Interviewer: What chemical problem does this site pose?

Designer: The target, a bacterial DUF4258 domain-containing protein, presents a hydrophobic patch of helix and strand beside an acidic loop. Our antibody Fv has to accommodate both. All structures and binding outcomes here are computed, not measured.

Interviewer: The target sequence is: MSRSDRMITTTEIETVVMTGELIESYPEDVRGQSCLMLGFGENSRPIHVVCAPKDEYLAIITAYLPDPSKWSSNFRRRR

The starting Fv is: VH: EVQLQQSGAELVKPGASVKLSCTASGFFIVFYAIHWVKQRPEQGLEWIGRILSGFNQIRYDPKFQGKATITADTSSNSAYLQVSSLTSEDTAVYYCARFISEVDLNSYWGQGTSVTVSS VL: DIQMTQTTSSLSASLGDRVTISCRASQDIDNDVNWYQQKPDGTVKLLIYYASNLASGVPSRFSGSGSGTDYSLTISNLEQEDVATYFCQQEYNDPLTFGGGTKLEIK

Folding the sequences together gives this model.
Amino acid sequence: MSRSDRMITTTEIETVVMTGELIESYPEDVRGQSCLMLGFGENSRPIHVVCAPKDEYLAIITAYLPDPSKWSSNFRRRR
Amino acid sequence: EVQLQQSGAELVKPGASVKLSCTASGFFIVFYAIHWVKQRPEQGLEWIGRILSGFNQIRYDPKFQGKATITADTSSNSAYLQVSSLTSEDTAVYYCARFISEVDLNSYWGQGTSVTVSS
Amino acid sequence: DIQMTQTTSSLSASLGDRVTISCRASQDIDNDVNWYQQKPDGTVKLLIYYASNLASGVPSRFSGSGSGTDYSLTISNLEQEDVATYFCQQEYNDPLTFGGGTKLEIK
Repeated sequence: MSRSDRMITTTEIETVVMTGELIESYPEDVRGQSCLMLGFGENSRPIHVVCAPKDEYLAIITAYLPDPSKWSSNFRRRR
Repeated sequence: EVQLQQSGAELVKPGASVKLSCTASGFFIVFYAIHWVKQRPEQGLEWIGRILSGFNQIRYDPKFQGKATITADTSSNSAYLQVSSLTSEDTAVYYCARFISEVDLNSYWGQGTSVTVSS
Repeated sequence: DIQMTQTTSSLSASLGDRVTISCRASQDIDNDVNWYQQKPDGTVKLLIYYASNLASGVPSRFSGSGSGTDYSLTISNLEQEDVATYFCQQEYNDPLTFGGGTKLEIK
């Protein structure tokens, strides 16, 4: 399933970060700390956002529509 | 336009606490660190700490741990500095700021909040 | 902690002059130094970042230089609006620290 066919808007990413749920933490990644957030965008579509802290800002590493074959029905757990 | 608006001047008694606010416009504080800086009369600037609220990450200068508490409320787009157990050494102007980074090559400072501790 | 030292606490110069303000770090900070202007009303503005880069909207008569432990801010062709206190600041390591400031007056 290709994420390139579904544009996730800046507004949706902001909403996920501001009001979403932290579902995974990656405290010891080689590239530093990051986390996975879950929220919902237009038409209640599920959105995952990976964030990493920098000294001055929160970097958005990636955002995607979670693959329902790889994630639980509520998109909180890996299958 | 990026702005940081700080709460008004405070006149407080020794031993009390004060909570200062810093409200951002033109950006969301969840995405940017907000720093607090103290300036006493005849003294330079002292960095108190910063908060990156989108990651719940707070860093303090050790000199201010236990004295200062930095918090944020993303729903009001505001950061806060609480200074406890006030003494005359806490009389200062307190600034909030968003510092330069590779994603914005400028720095933005609030107007400062004057706190006067007097018996 | 990295100490930032501005040995000159005040400086008096004439309109049109060129002045240089020095800042010394207690260790090598790899050019990770900013310069700020604080006007008499308390307004703070970034002038120079990463030792020598001019911040957005800052007149080109401001420039920064230095490396290692020794850094400088130069103001050419002084104008009345340059009356302010100037601070260096390191961002190499937490805790972030500022120089003691240099107050510039126009005689």

How do they meet?

Designer: Heavy-chain loops cover V17, M18, P53 and L58 and reach D55, E56 and Y57. Numbering runs sequentially along each chain. Binder residues are marked heavy or light; the rest belong to the target. Each step is compared with the baseline, the best design so far.

Interviewer: What does heavy S101→W do?

Designer: Predicted binding is much weaker. The serine in CDR-H3 sits against E56 and Y57, where tryptophan probably lacks room, though the variant has no reliable pose to confirm that.

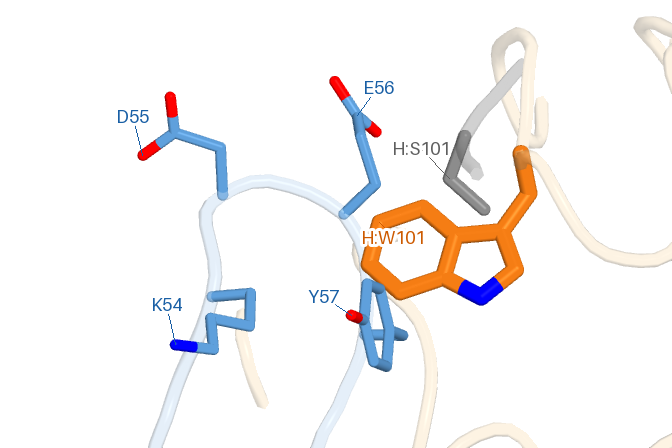
Heavy S101→W overlaid on the baseline pose near E56 and Y57, with the old side chain gray, the new one orange and target residues blue. Dashes in these pictures mark polar contacts in a single prediction; the text counts only contacts that most of the models share.

Interviewer: And heavy F31→Y?

Designer: Computed binding goes down. This CDR-H1 phenylalanine rests on E14 and V17 while its backbone hydrogen-bonds to that of L58. The variant's placement is uncertain, but a hydroxyl may be hard to accommodate there.

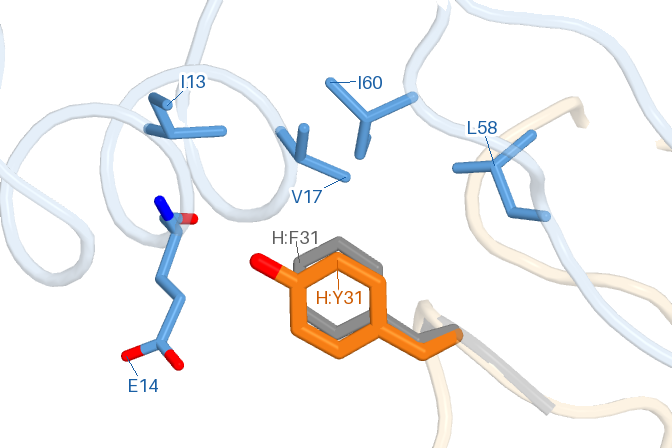
Heavy F31→Y with E14, V17 and L58.

Interviewer: What about the same substitution in CDR-H2, heavy F55→Y?

Designer: Predicted binding is about the same, so the baseline stays. Like phenylalanine, tyrosine contacts S34, C35, P53 and L58. It loses Q33 but hydrogen-bonds to the S34 backbone, and heavy F31 picks up I60. These changes seem to cancel.

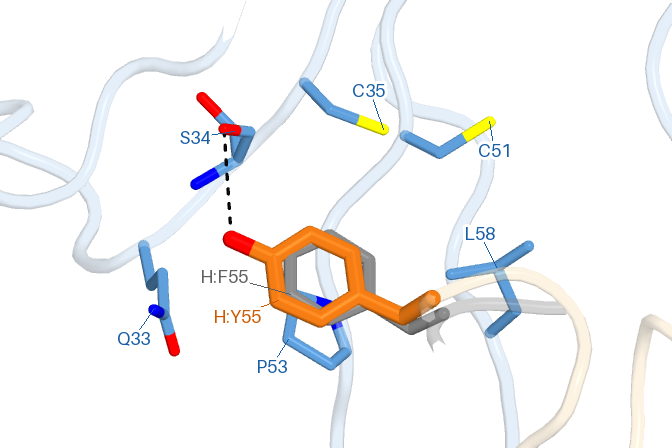
Heavy F55→Y with Q33, S34, C35, P53 and L58.

Interviewer: Suppose we combine heavy F28→T, G54→D and F55→E with light E91→Q.

Designer: Computed binding drops sharply, leaving no dependable pose. Heavy F28 loses the ring that covers E14 and M18, and acids arrive near hydrophobic L58. Those costs could outweigh removing the light-chain charge near E56, but I cannot separate them.

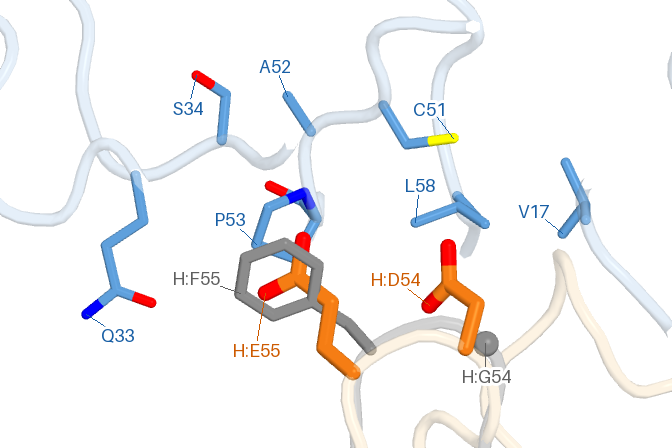
Heavy F55→E and G54→D overlaid on the baseline pose near P53 and L58.

Interviewer: How about heavy F28→Y, A33→G and I100→P with light L96→Y?

Designer: Predicted binding is weaker, and the pose is unresolved. In the baseline, heavy A33 lies against E56 with a backbone hydrogen bond, heavy I100 grazes it, and light L96 makes no lasting contact. Glycine and proline might disturb the loops, though any of these substitutions could be responsible.

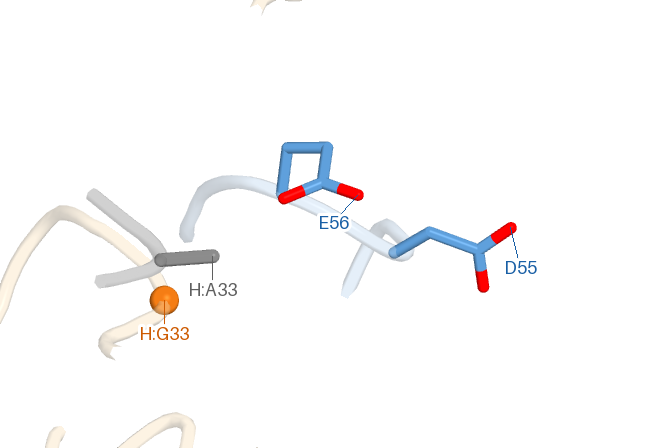
Heavy A33→G with D55 and E56.

Interviewer: What happens with heavy F55→H?

Designer: Computed binding falls. There is no trustworthy pose, but the smaller, more polar ring probably covers C35, P53 and L58 less well than phenylalanine or tyrosine.

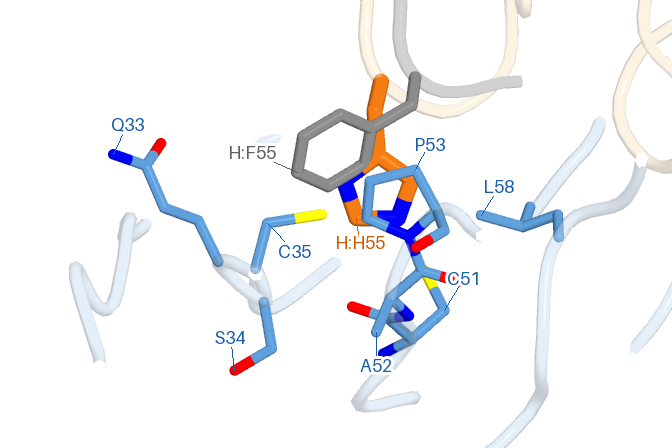
Heavy F55→H with C35, P53 and L58.

Interviewer: And heavy F31→V, A33→R, F55→V and F99→E together?

Designer: Predicted binding is far weaker, with no clear placement. Valines replace the rings over V17 and P53, arginine may crowd the backbone pairing with E56, and heavy position 99 brings an acid near that glutamate. Each is a plausible cost.

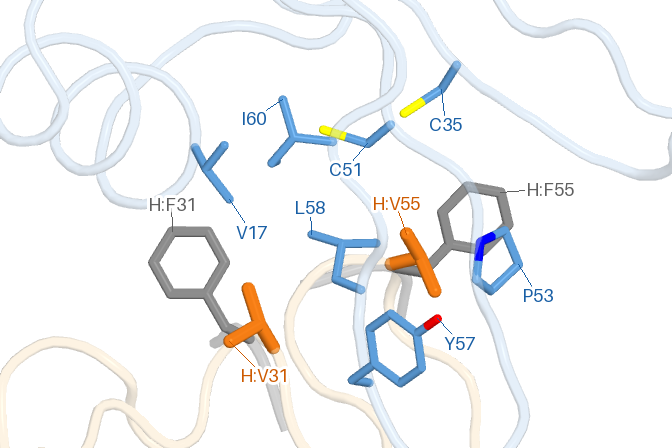
Heavy F31→V and F55→V overlaid on the baseline pose near V17, P53 and L58.

Interviewer: What does heavy F99→R do alone?

Designer: Computed binding is essentially unchanged, and we keep the baseline. Phenylalanine only brushes E56, whereas arginine forms a salt bridge, and light E91 no longer sits close to that acid. However, heavy R50 loses its hydrogen bond to the D55 backbone, which may offset the gain.

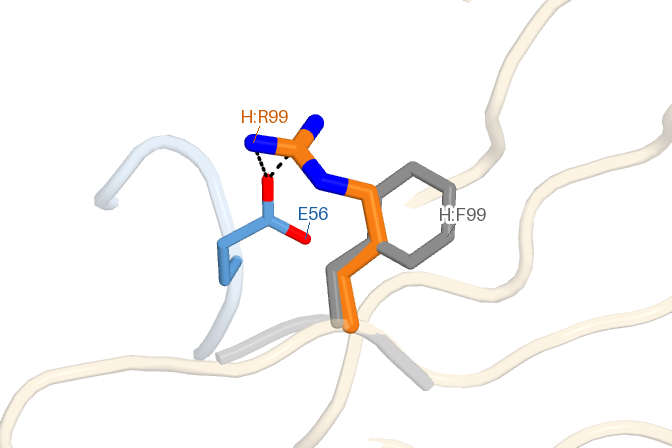
Heavy F99→R with E56.

Interviewer: And heavy F31→L?

Designer: Predicted binding weakens. The pose is uncertain, but leucine keeps the hydrophobicity without the flat ring. Taken with the tyrosine result, this suggests the surface at E14 and V17 suits phenylalanine's particular shape and chemistry.

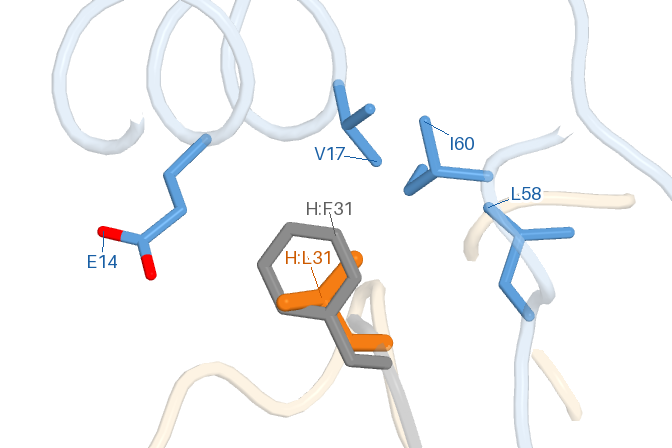
Heavy F31→L with E14, V17 and L58.

Interviewer: What about light E91→K?

Designer: Computed binding goes up greatly, making this the new baseline. The glutamate in CDR-L3 puts negative charge beside E56; lysine forms a salt bridge instead. Heavy R50 also settles against D55. Turning repulsion into attraction while preserving the neighbouring bonds likely explains the gain.

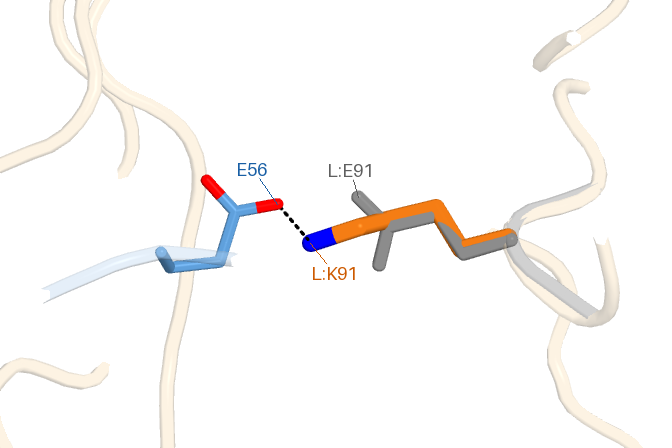
Light E91→K with E56.

Interviewer: From there, what does heavy L52→Q do?

Designer: Predicted binding is much weaker. Leucine nestles among P53, Y57 and L58, and glutamine trades that for a hydrogen bond to the K54 backbone. Heavy F31 gains L58, and heavy F55 exchanges Q33 for A52. In this setting, the polar bond apparently cannot repay the lost hydrophobic contact.

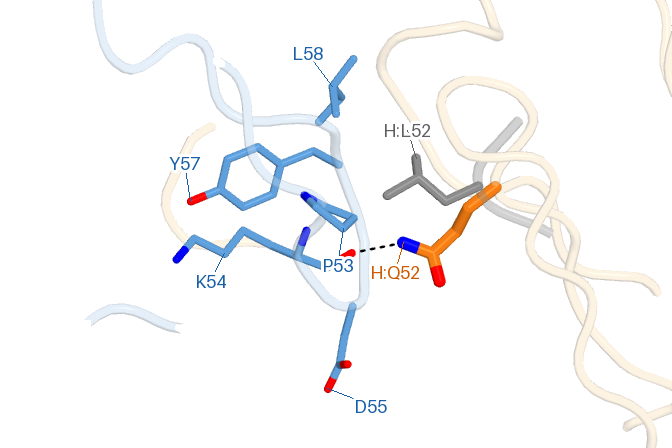
Heavy L52→Q with P53, K54, Y57 and L58.

Interviewer: Consider heavy F28→D, F31→L and R50→Y.

Designer: Computed binding goes down steeply, and the Fv sits differently. Heavy D28 makes no lasting contact, heavy L31 moves to P27 and Q33, and heavy Y50 merely grazes L22. Losing the rings on the helix together with the D55 salt bridge probably unseats the original pose.

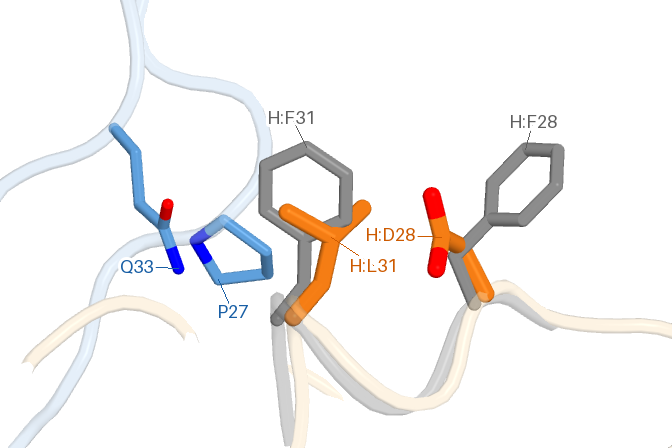
Heavy F31→L and F28→D near P27 and Q33, with the old binder overlaid on the new pose.

Interviewer: What about heavy V30→I, L52→Q and G54→F with light D30→N?

Designer: Predicted binding is stronger, and the whole set enters the baseline. Where glycine hardly reaches L58, heavy F54 spreads across V17, C35, M37, C51 and L58. Heavy F31 adds M18 and L58, and heavy F55 adds C51, although heavy F28 leaves E14. Heavy I30 and Q52 touch the target more lightly than their predecessors, and light position 30 stays clear. Since the glutamine alone lowers predicted binding, the new ring may be compensating for it, but no step isolates that.

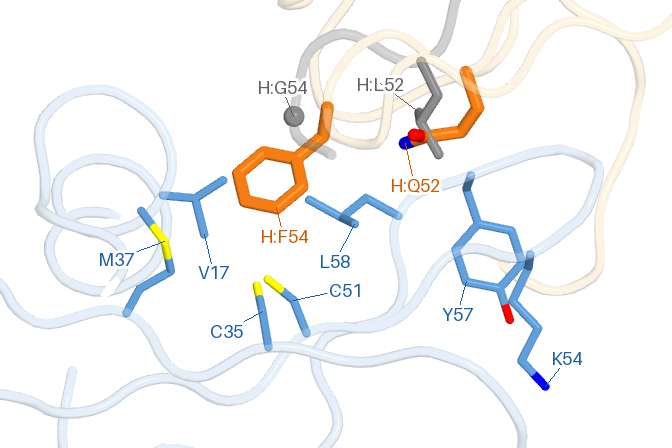
Heavy G54→F and L52→Q with V17, C35, M37, C51 and L58.

Interviewer: And heavy A33→S and H35→Q with light L96→Y?

Designer: Computed binding rises, and these are carried forward too. Heavy S33 keeps alanine's contacts with E56 and adds a hydrogen bond to the D55 backbone. Heavy Q35 preserves histidine's bond to E56, while light Y96 reaches and hydrogen-bonds to E56, which leucine does not. The extra bonds plausibly outweigh light D94 coming close to D55. The same tyrosine appears in an earlier, unsuccessful combination, so I credit only the group.

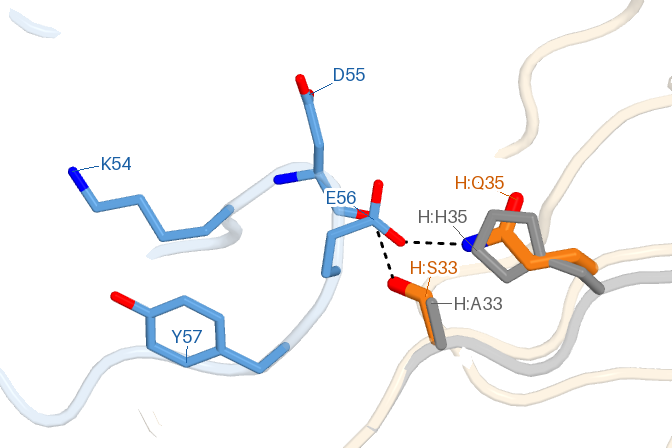
Heavy A33→S and H35→Q with D55 and E56.

Interviewer: What comes of heavy V103→N and N106→R with light A55→Q?

Designer: Predicted binding is weaker. Heavy position 103 still touches Y57, and the other positions stay off the target. Asparagine may suit that ring less than valine, but the contacts do not explain the drop.

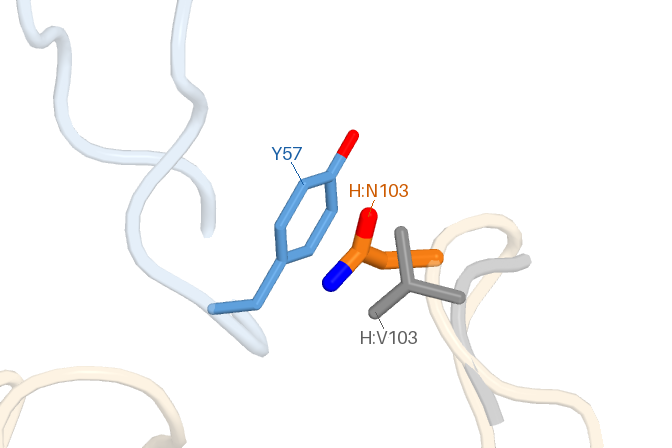
Heavy V103→N with Y57.

Interviewer: Which design is best overall?

Designer: The one carrying heavy V30→I, A33→S, H35→Q, L52→Q and G54→F with light D30→N, E91→K and L96→Y. Its predicted binding is far stronger than at the start, and the interface is confidently modelled.

Its sequence is: VH: EVQLQQSGAELVKPGASVKLSCTASGFFIIFYSIQWVKQRPEQGLEWIGRIQSFFNQIRYDPKFQGKATITADTSSNSAYLQVSSLTSEDTAVYYCARFISEVDLNSYWGQGTSVTVSS VL: DIQMTQTTSSLSASLGDRVTISCRASQDINNDVNWYQQKPDGTVKLLIYYASNLASGVPSRFSGSGSGTDYSLTISNLEQEDVATYFCQQKYNDPYTFGGGTKLEIK

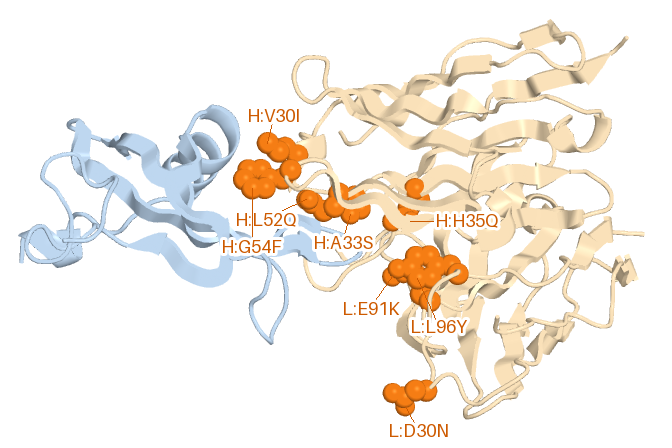
The final complex, with the target pale blue, the binder pale orange and side chains that differ from the start as orange spheres.

Interviewer: So what does this target want from a binder?

Designer: The predictions favor large aromatic rings over the hydrophobic patch: phenylalanine at heavy 31 and 54, and phenylalanine or tyrosine at heavy 55, with heavy F28 covering M18. At the acidic loop, they favor positive charge from light K91 and heavy R50, supported by hydrogen-bond donors at heavy 33, heavy 35 and light 96. Heavy Y32, E102 and V103 surround Y57.

They argue against an acid beside E56, great bulk at heavy 101, and smaller or charged replacements for the rings. They also disfavor trading leucine for glutamine at heavy 52 unless other hydrophobic contact makes up the loss.